Substitutions in a minibinder against a sorghum zinc-binding domain protein

The target was a reverse transcriptase zinc-binding domain-containing protein from Sorghum bicolor, possibly a single domain of it.

Target sequence: MHERRSRPRARLADRRARHGLEARDVCFLCDQASETIDHIVAACPYTRELWHHILQALHLQLPAGTASSLIWWRRIRALASGQRRKGLDTLFALVSWHVWKERNARCFRDASATINDLLQLITMEADRWINAGATGLAVLARS

The site was mostly helical, with four exposed tryptophans (W73, W97, W100 and W129) among aliphatic and charged residues. The 64-residue binder met it with its first two helices and the loop between them.

Starting binder: QNEEKLAKLILKKIGKDVPDNEEMQELLLEILVAAFEDEPEEFKKKFKKEFRKEAKKALKKKKQ

A model of the two together, with the target as the first chain:
């Protein structure tokens, strides 16, 4: 007989199963909330702390938090215009990709980077992208 | 405007480390296309096709 009485039927364990995309566990980055794309990219405290350091280095203010990855992207890109905005779009993709890779390192390889380690990896990759022609990112970085 | 070299680098890097989640892949694609907004539509269309091709290969590999 299958367990039709899955005990956290609605809210706790079943909530994680129902809200997790393919995951039933809490976020591997922060251990505080259900893992969704919106959480990982926008709402997660780990990701917000990462953005705080990045934006501080660019002399930009950290926007108000949000639970939506698309709204978060729009808030970040609104911090500038023209070539600098294209730089922020490029940076957003780069950061989101690295956050996902860090999540996978924790989930599948039991390995984790500190915020500073991840910042260094992102900076190294940004330099590679700049050298390959990410002119908006180059303009942004010179500020 | 030497965005072709950047697009090739991104596609190469993505091919090695594509997010293993379809929603994440589409979010990244949407953002990257916006980063290329000043490029010709044919460039953006080609980039989308190549990105999705790499993403599809990565999803099949993960399922195995």
């Amino acid at each position: 007989m299958h367990e039709r009485r899955s005990r956290p039927r609605a809210r706790l364990a079943d909530r994680r199963a129902r809200h997790g995309l393919e995951a039933r566990d809490v976020c591997f980055l922060c251990d505080q909330a259900s893992e969704t794309i919106d959480h990982i990219v926008a709402a997660c405290p780990y990701t917000r702390e990462l953005w705080h350091h990045i934006l501080q280095a660019l002399h930009l203010q950290l926007p108000a938090g949000t639970a939506s990855s698309l709204i978060w992207w729009r808030r970040i890109r609104a911090l500038a215009s023209g070539q600098r905005r294209k730089g922020l779009d490029t940076l957003f993709a780069l950061v989101s990709w690295h956050v996902w890779k860090e999540r996978n390192a924790r989930c599948f390889r039991d390995a984790s980077a500190t915020i500073n380690d991840l910042l260094q990896l992102i900076t190294m990759e940004a330099d590679r992208w700049i050298n390959a022609g990410a002119t908006g990112l180059a303009v942004l970085a010179r500020s | 405007q030497n965005e072709e070299k950047l697009a090739k680098l991104i596609l190469k890097k993505i091919g090695k480390d594509v997010p293993d989640n379809e929603e994440m892949q589409e979010l990244l694609l949407e953002i990257l296309v916006a980063a290329f907004e000043d490029e010709p539509e044919e460039f953006k269309k080609k980039f989308k096709k190549e990105f999705r091709k790499e993403a599809k290969k990565a999803l099949k590999k993960k399922k195995q």

All structures and binding outcomes here are predictions, with no experimental measurements behind them. Substitutions always refer to the binder, and each trial was compared with the parent sequence, the best design up to that point.

Trial 1. L28I changed a helix 2 leucine that lay against target A93 and W97. It was predicted to stabilize the complex and entered the parent sequence. I28 kept only W97, while binder I10 also reached that ring and binder D17 formed a salt bridge with target K101. The branched side chain may have let its neighbours settle around W97, though binder L6 and K13 lost some packing, so the explanation is uncertain.

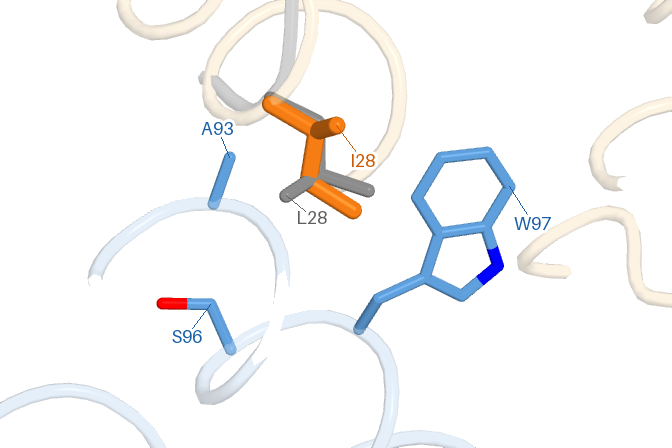
L28I beside target A93, S96 and W97, with the old side chain gray, the new one orange and target residues blue. Here and below, any dashes link polar atoms that lie close in one sampled model; some don't hold up in repeat predictions, and the text doesn't count them.

Trial 2. M24I replaced a helix 2 methionine that touched target I37, V41, S96 and W100. Predicted binding was weaker, and methionine stayed. I24 held I37 and W100 but lost V41 and S96, probably because the shorter, β-branched side chain could not span this patch.

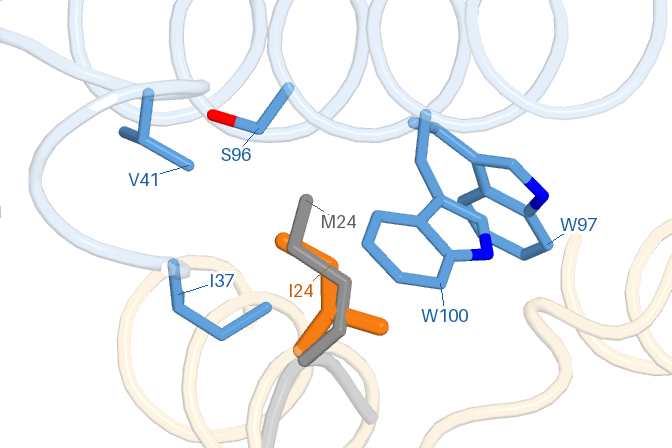
M24I with target I37, V41, S96, W97 and W100.

Trial 3. L6F and I31A were made together. In helix 1, L6 had touched target W129 and A134 and made a backbone hydrogen bond with A132; in helix 2, I31 had contacted target W73, D89, F92 and A93. The pair outperformed the parent sequence in silico, and both were carried forward. F6 kept the leucine's contacts and added target T90 and G133. A31 retained only W73 and A93, but binder L27 now reached F92, and binder K13 formed a salt bridge with target E125. The larger ring may have filled spare room while the alanine eased crowding, but neither can be credited alone.

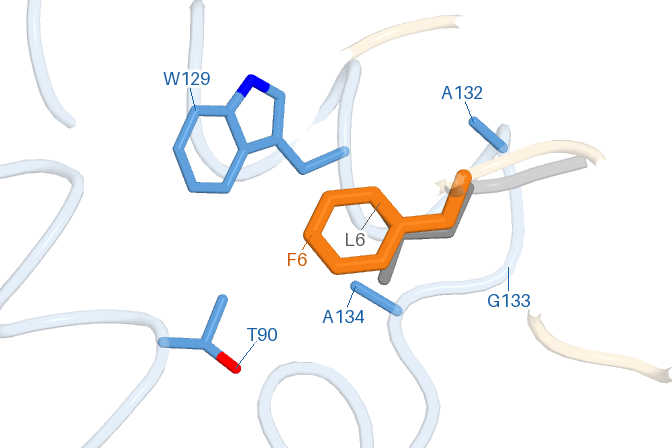
L6F among target T90, W129, A132, G133 and A134.

Trial 4. K63H altered a helix 3 lysine with no lasting contact to the target. Computed binding was essentially unchanged, and the parent sequence stood. The histidine made no steady contact either, as suited a position outside the interface.

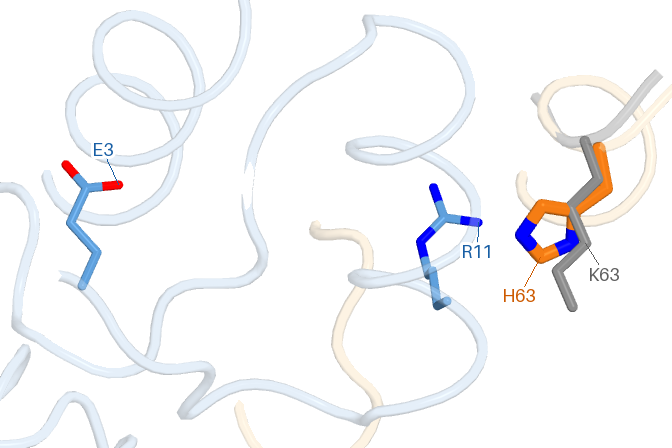
K63H with target E3 and R11.

Trial 5. L9V shortened a helix 1 residue resting on target W129 and A132. The variant performed about as well in silico and was not kept. V9 touched only A132, suggesting that the contact with W129 from this position contributed little.

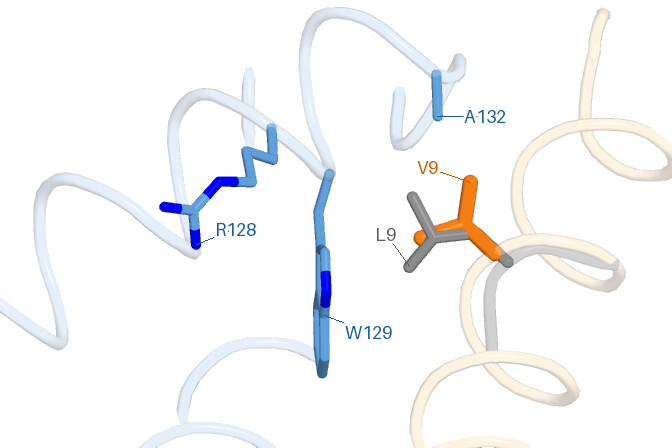
L9V near target R128, W129 and A132.

Trial 6. E3R reversed the charge of a helix 1 residue that grazed target G133, A134 and T135. Predicted binding held level, so glutamate remained. R3 found no steady partner. Binder K5 gained a hydrogen bond to the backbone of target N131, while binder A35 lost target T90. Charge seemed to matter little at this edge.

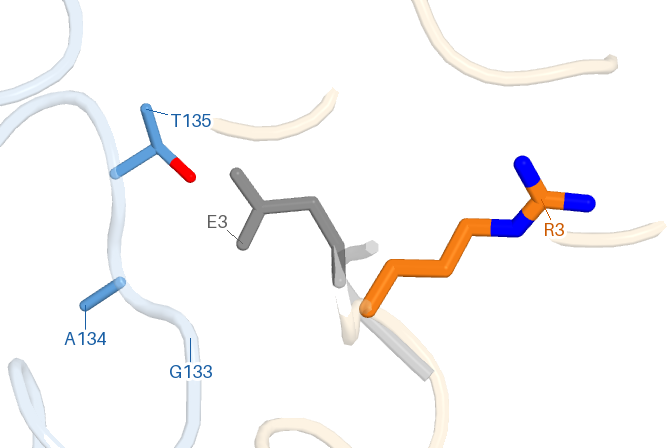
E3R beside target G133, A134 and T135.

Trial 7. K5V replaced a helix 1 lysine that leaned on target A132. There was no clear change in computed binding, and the substitution was dropped. Valine made the same contact, which apparently needed neither a long chain nor a charge.

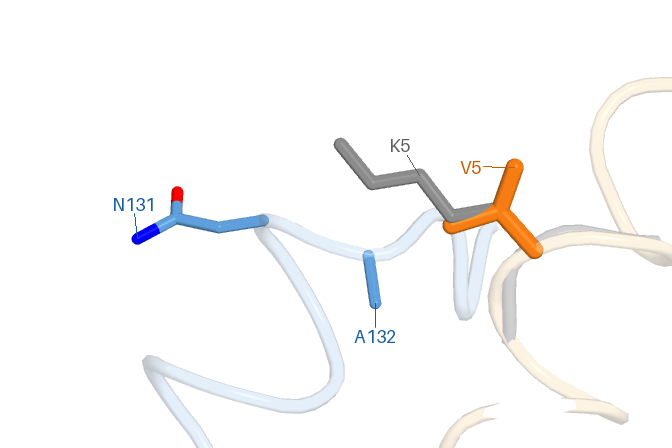
K5V next to target N131 and A132.

Trial 8. D20T changed the loop aspartate that hydrogen-bonded to target W100 and N104. It was predicted to destabilize the complex severely and was discarded. T20 only brushed W100, and the binder adopted a different pose. A carboxylate can accept hydrogen bonds from both an indole NH and an amide, and the shorter, neutral threonine probably could not reproduce that anchor.

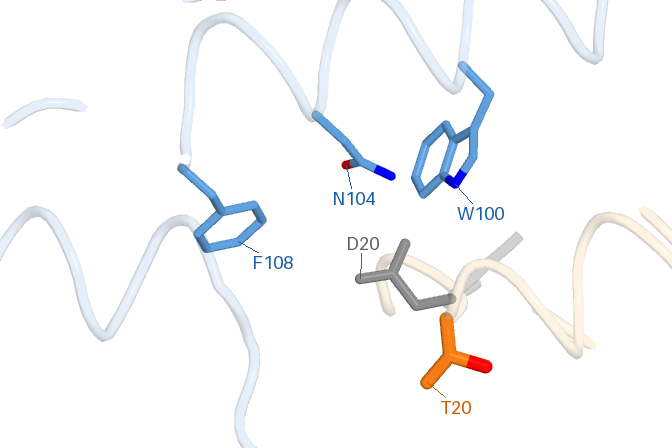
D20T with target W100, N104 and F108.

Trial 9. N2Q and K5Q altered the binder's N-terminal end, where N2 skimmed target A132, G133 and T135 and K5 rested on A132. The pair matched the parent sequence in silico, and neither was retained. Both glutamines made only glancing contacts with the same partners, and a new hydrogen bond from binder E3 to target T135 brought no evident benefit.

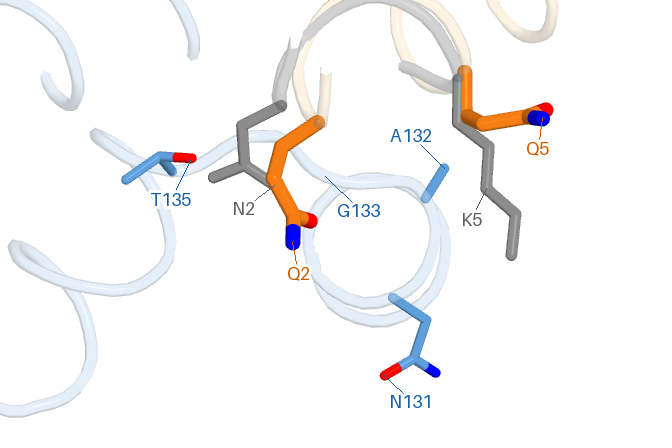
N2Q and K5Q near target N131, A132, G133 and T135.

Trial 10. E3D and I14V shortened two helix 1 residues, the first lightly touching target G133 through T135 and the second packed against target W97. Computed binding stayed about the same, as did the parent sequence. D3 grazed only G133, and V14 still met W97, so a smaller hydrophobic group appeared sufficient there.

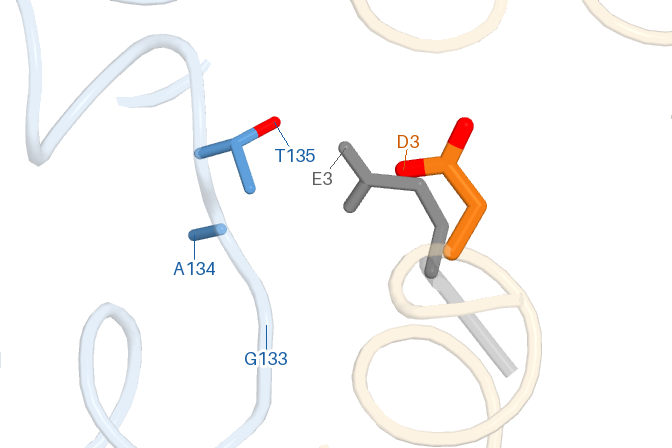
E3D alongside target G133, A134 and T135.

Trial 11. D20R and A35K replaced the loop's hydrogen-bond partner for target W100 and N104 and a helix 2 alanine lying against target T90. Computed binding went down sharply, and both were rejected. The pose shifted: R20 had no steady contact, K35 lay against target K101, and binder F6 and A31 lost target T90 and A93, respectively. Given trial 8, losing the aspartate could have been enough, although the lysine may also have contributed.

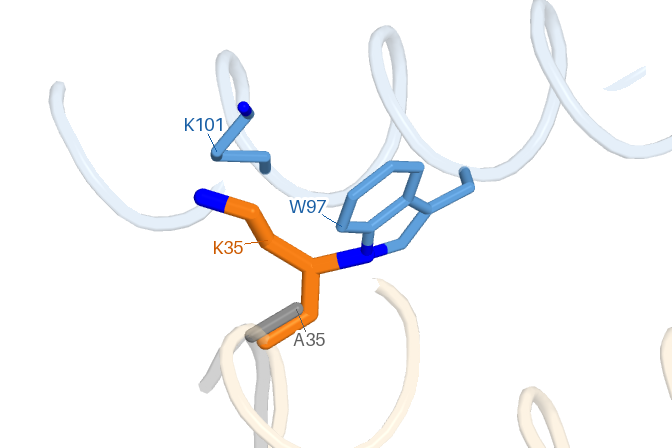
A35K with target W97 and K101, the old binder laid onto the new pose.

Trial 12. A35T put a hydroxyl on the small side chain facing target T90. Predicted binding was comparable, and alanine stayed. T35 hydrogen-bonded to both the side chain and the backbone of T90, perhaps only repaying the cost of taking those polar groups out of water.

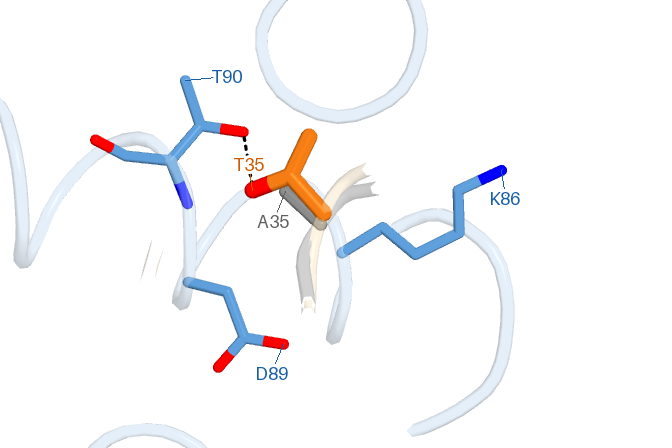
A35T beside target K86, D89 and T90.

Trial 13. E3A trimmed the glutamate at the fringe of target G133, A134 and T135. It made no appreciable difference in silico and was not adopted. A3 had no steady contact, which reinforced the impression that this side chain was dispensable.

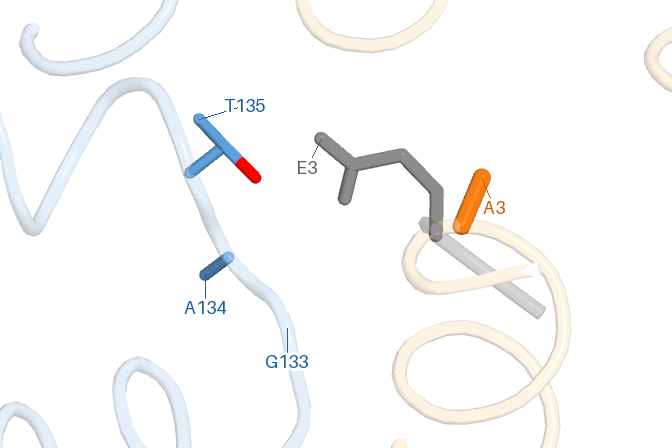
E3A near target G133, A134 and T135.

Trial 14. L9F enlarged the leucine lying on target W129 and A132. The modelled complex was about as stable as before, so leucine remained. F9 touched the same two residues, while binder I10 lost target W97 and binder A35 lost target T90. As with valine, size at position 9 seemed to have little net effect.

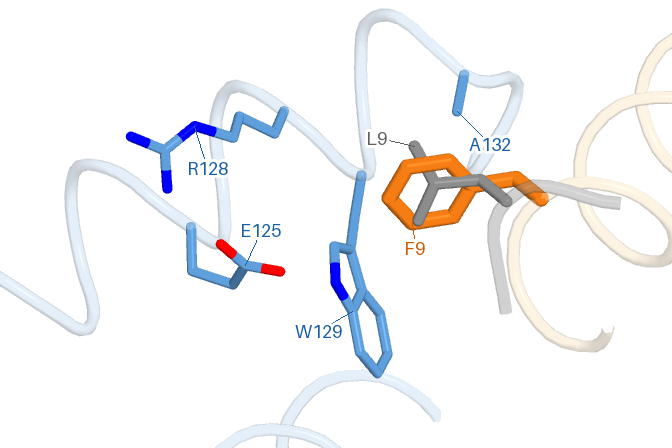
L9F with target E125, R128, W129 and A132.

Trial 15. F6T and A35E changed both binder residues that packed on target T90; F6 had also covered target W129, G133 and A134. The pair underperformed by a wide margin in silico and was set aside. T6 hydrogen-bonded to the backbone of target A132 and G133 but lost T90 and W129, and E35 hydrogen-bonded to T90. Binder I10 and K13 also lost target W97. Lost aromatic packing was a plausible cause, as was a new negative charge near target D89, and the trial could not separate them.

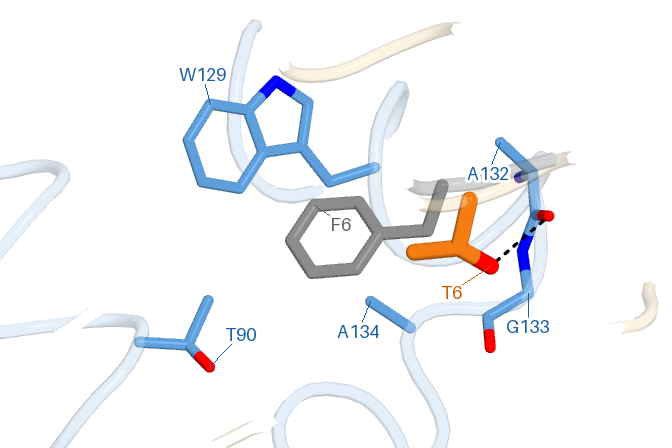
F6T among target T90, W129, A132, G133 and A134.

Trial 16. M24F placed a ring where methionine spanned target I37, V41, S96 and W100. Predicted binding was neither clearly stronger nor weaker, and methionine was kept. F24 preserved all of those contacts and added target W97, although binder A31 lost target A93. Taken with M24I, this suggested that reaching across the patch mattered more than added bulk.

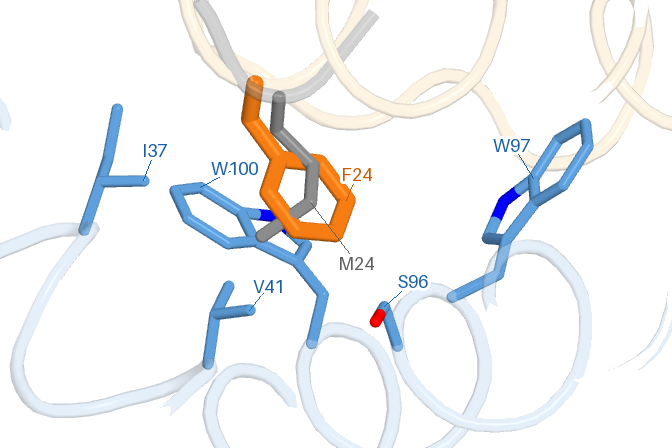
M24F against target I37, V41, S96, W97 and W100.

The best design overall came from trial 3 and carried L6F, L28I and I31A. Its predicted binding was far stronger than that of the starting binder, and its interface was modelled with confidence.

Final binder: QNEEKFAKLILKKIGKDVPDNEEMQELILEALVAAFEDEPEEFKKKFKKEFRKEAKKALKKKKQ

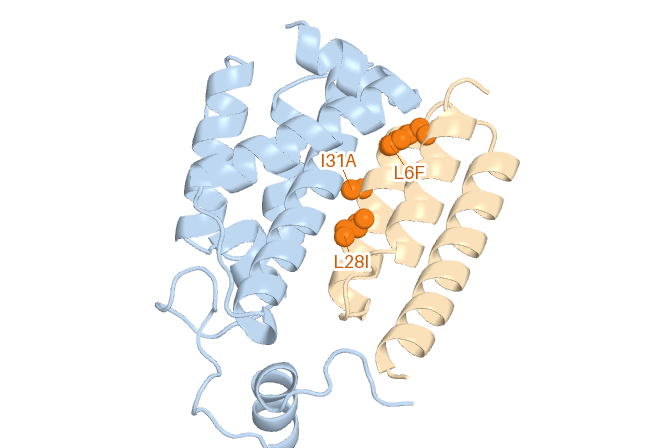
The final complex, with the target pale blue, the binder pale orange and side chains that differ from the start as orange spheres.

The predictions favored hydrophobic packing around the target's tryptophans, held in place by an aspartate at binder position 20 that bonded to target W100 and N104. Position 24 suited a side chain long enough to reach target V41 and S96, either methionine or phenylalanine, and position 28 favored isoleucine over leucine against target W97. Phenylalanine at 6, beside target W129, and alanine at 31, beside target W73, were favored as a pair. Position 35 accepted alanine or threonine. Binder positions 2, 3, 5, 9, 14 and 63 tolerated the changes tried but offered no predicted gain. The models argued against replacing D20 or shortening M24 to isoleucine. They also cautioned against a small polar residue at 6 or a long charged one at 35, though those were tested only in combinations.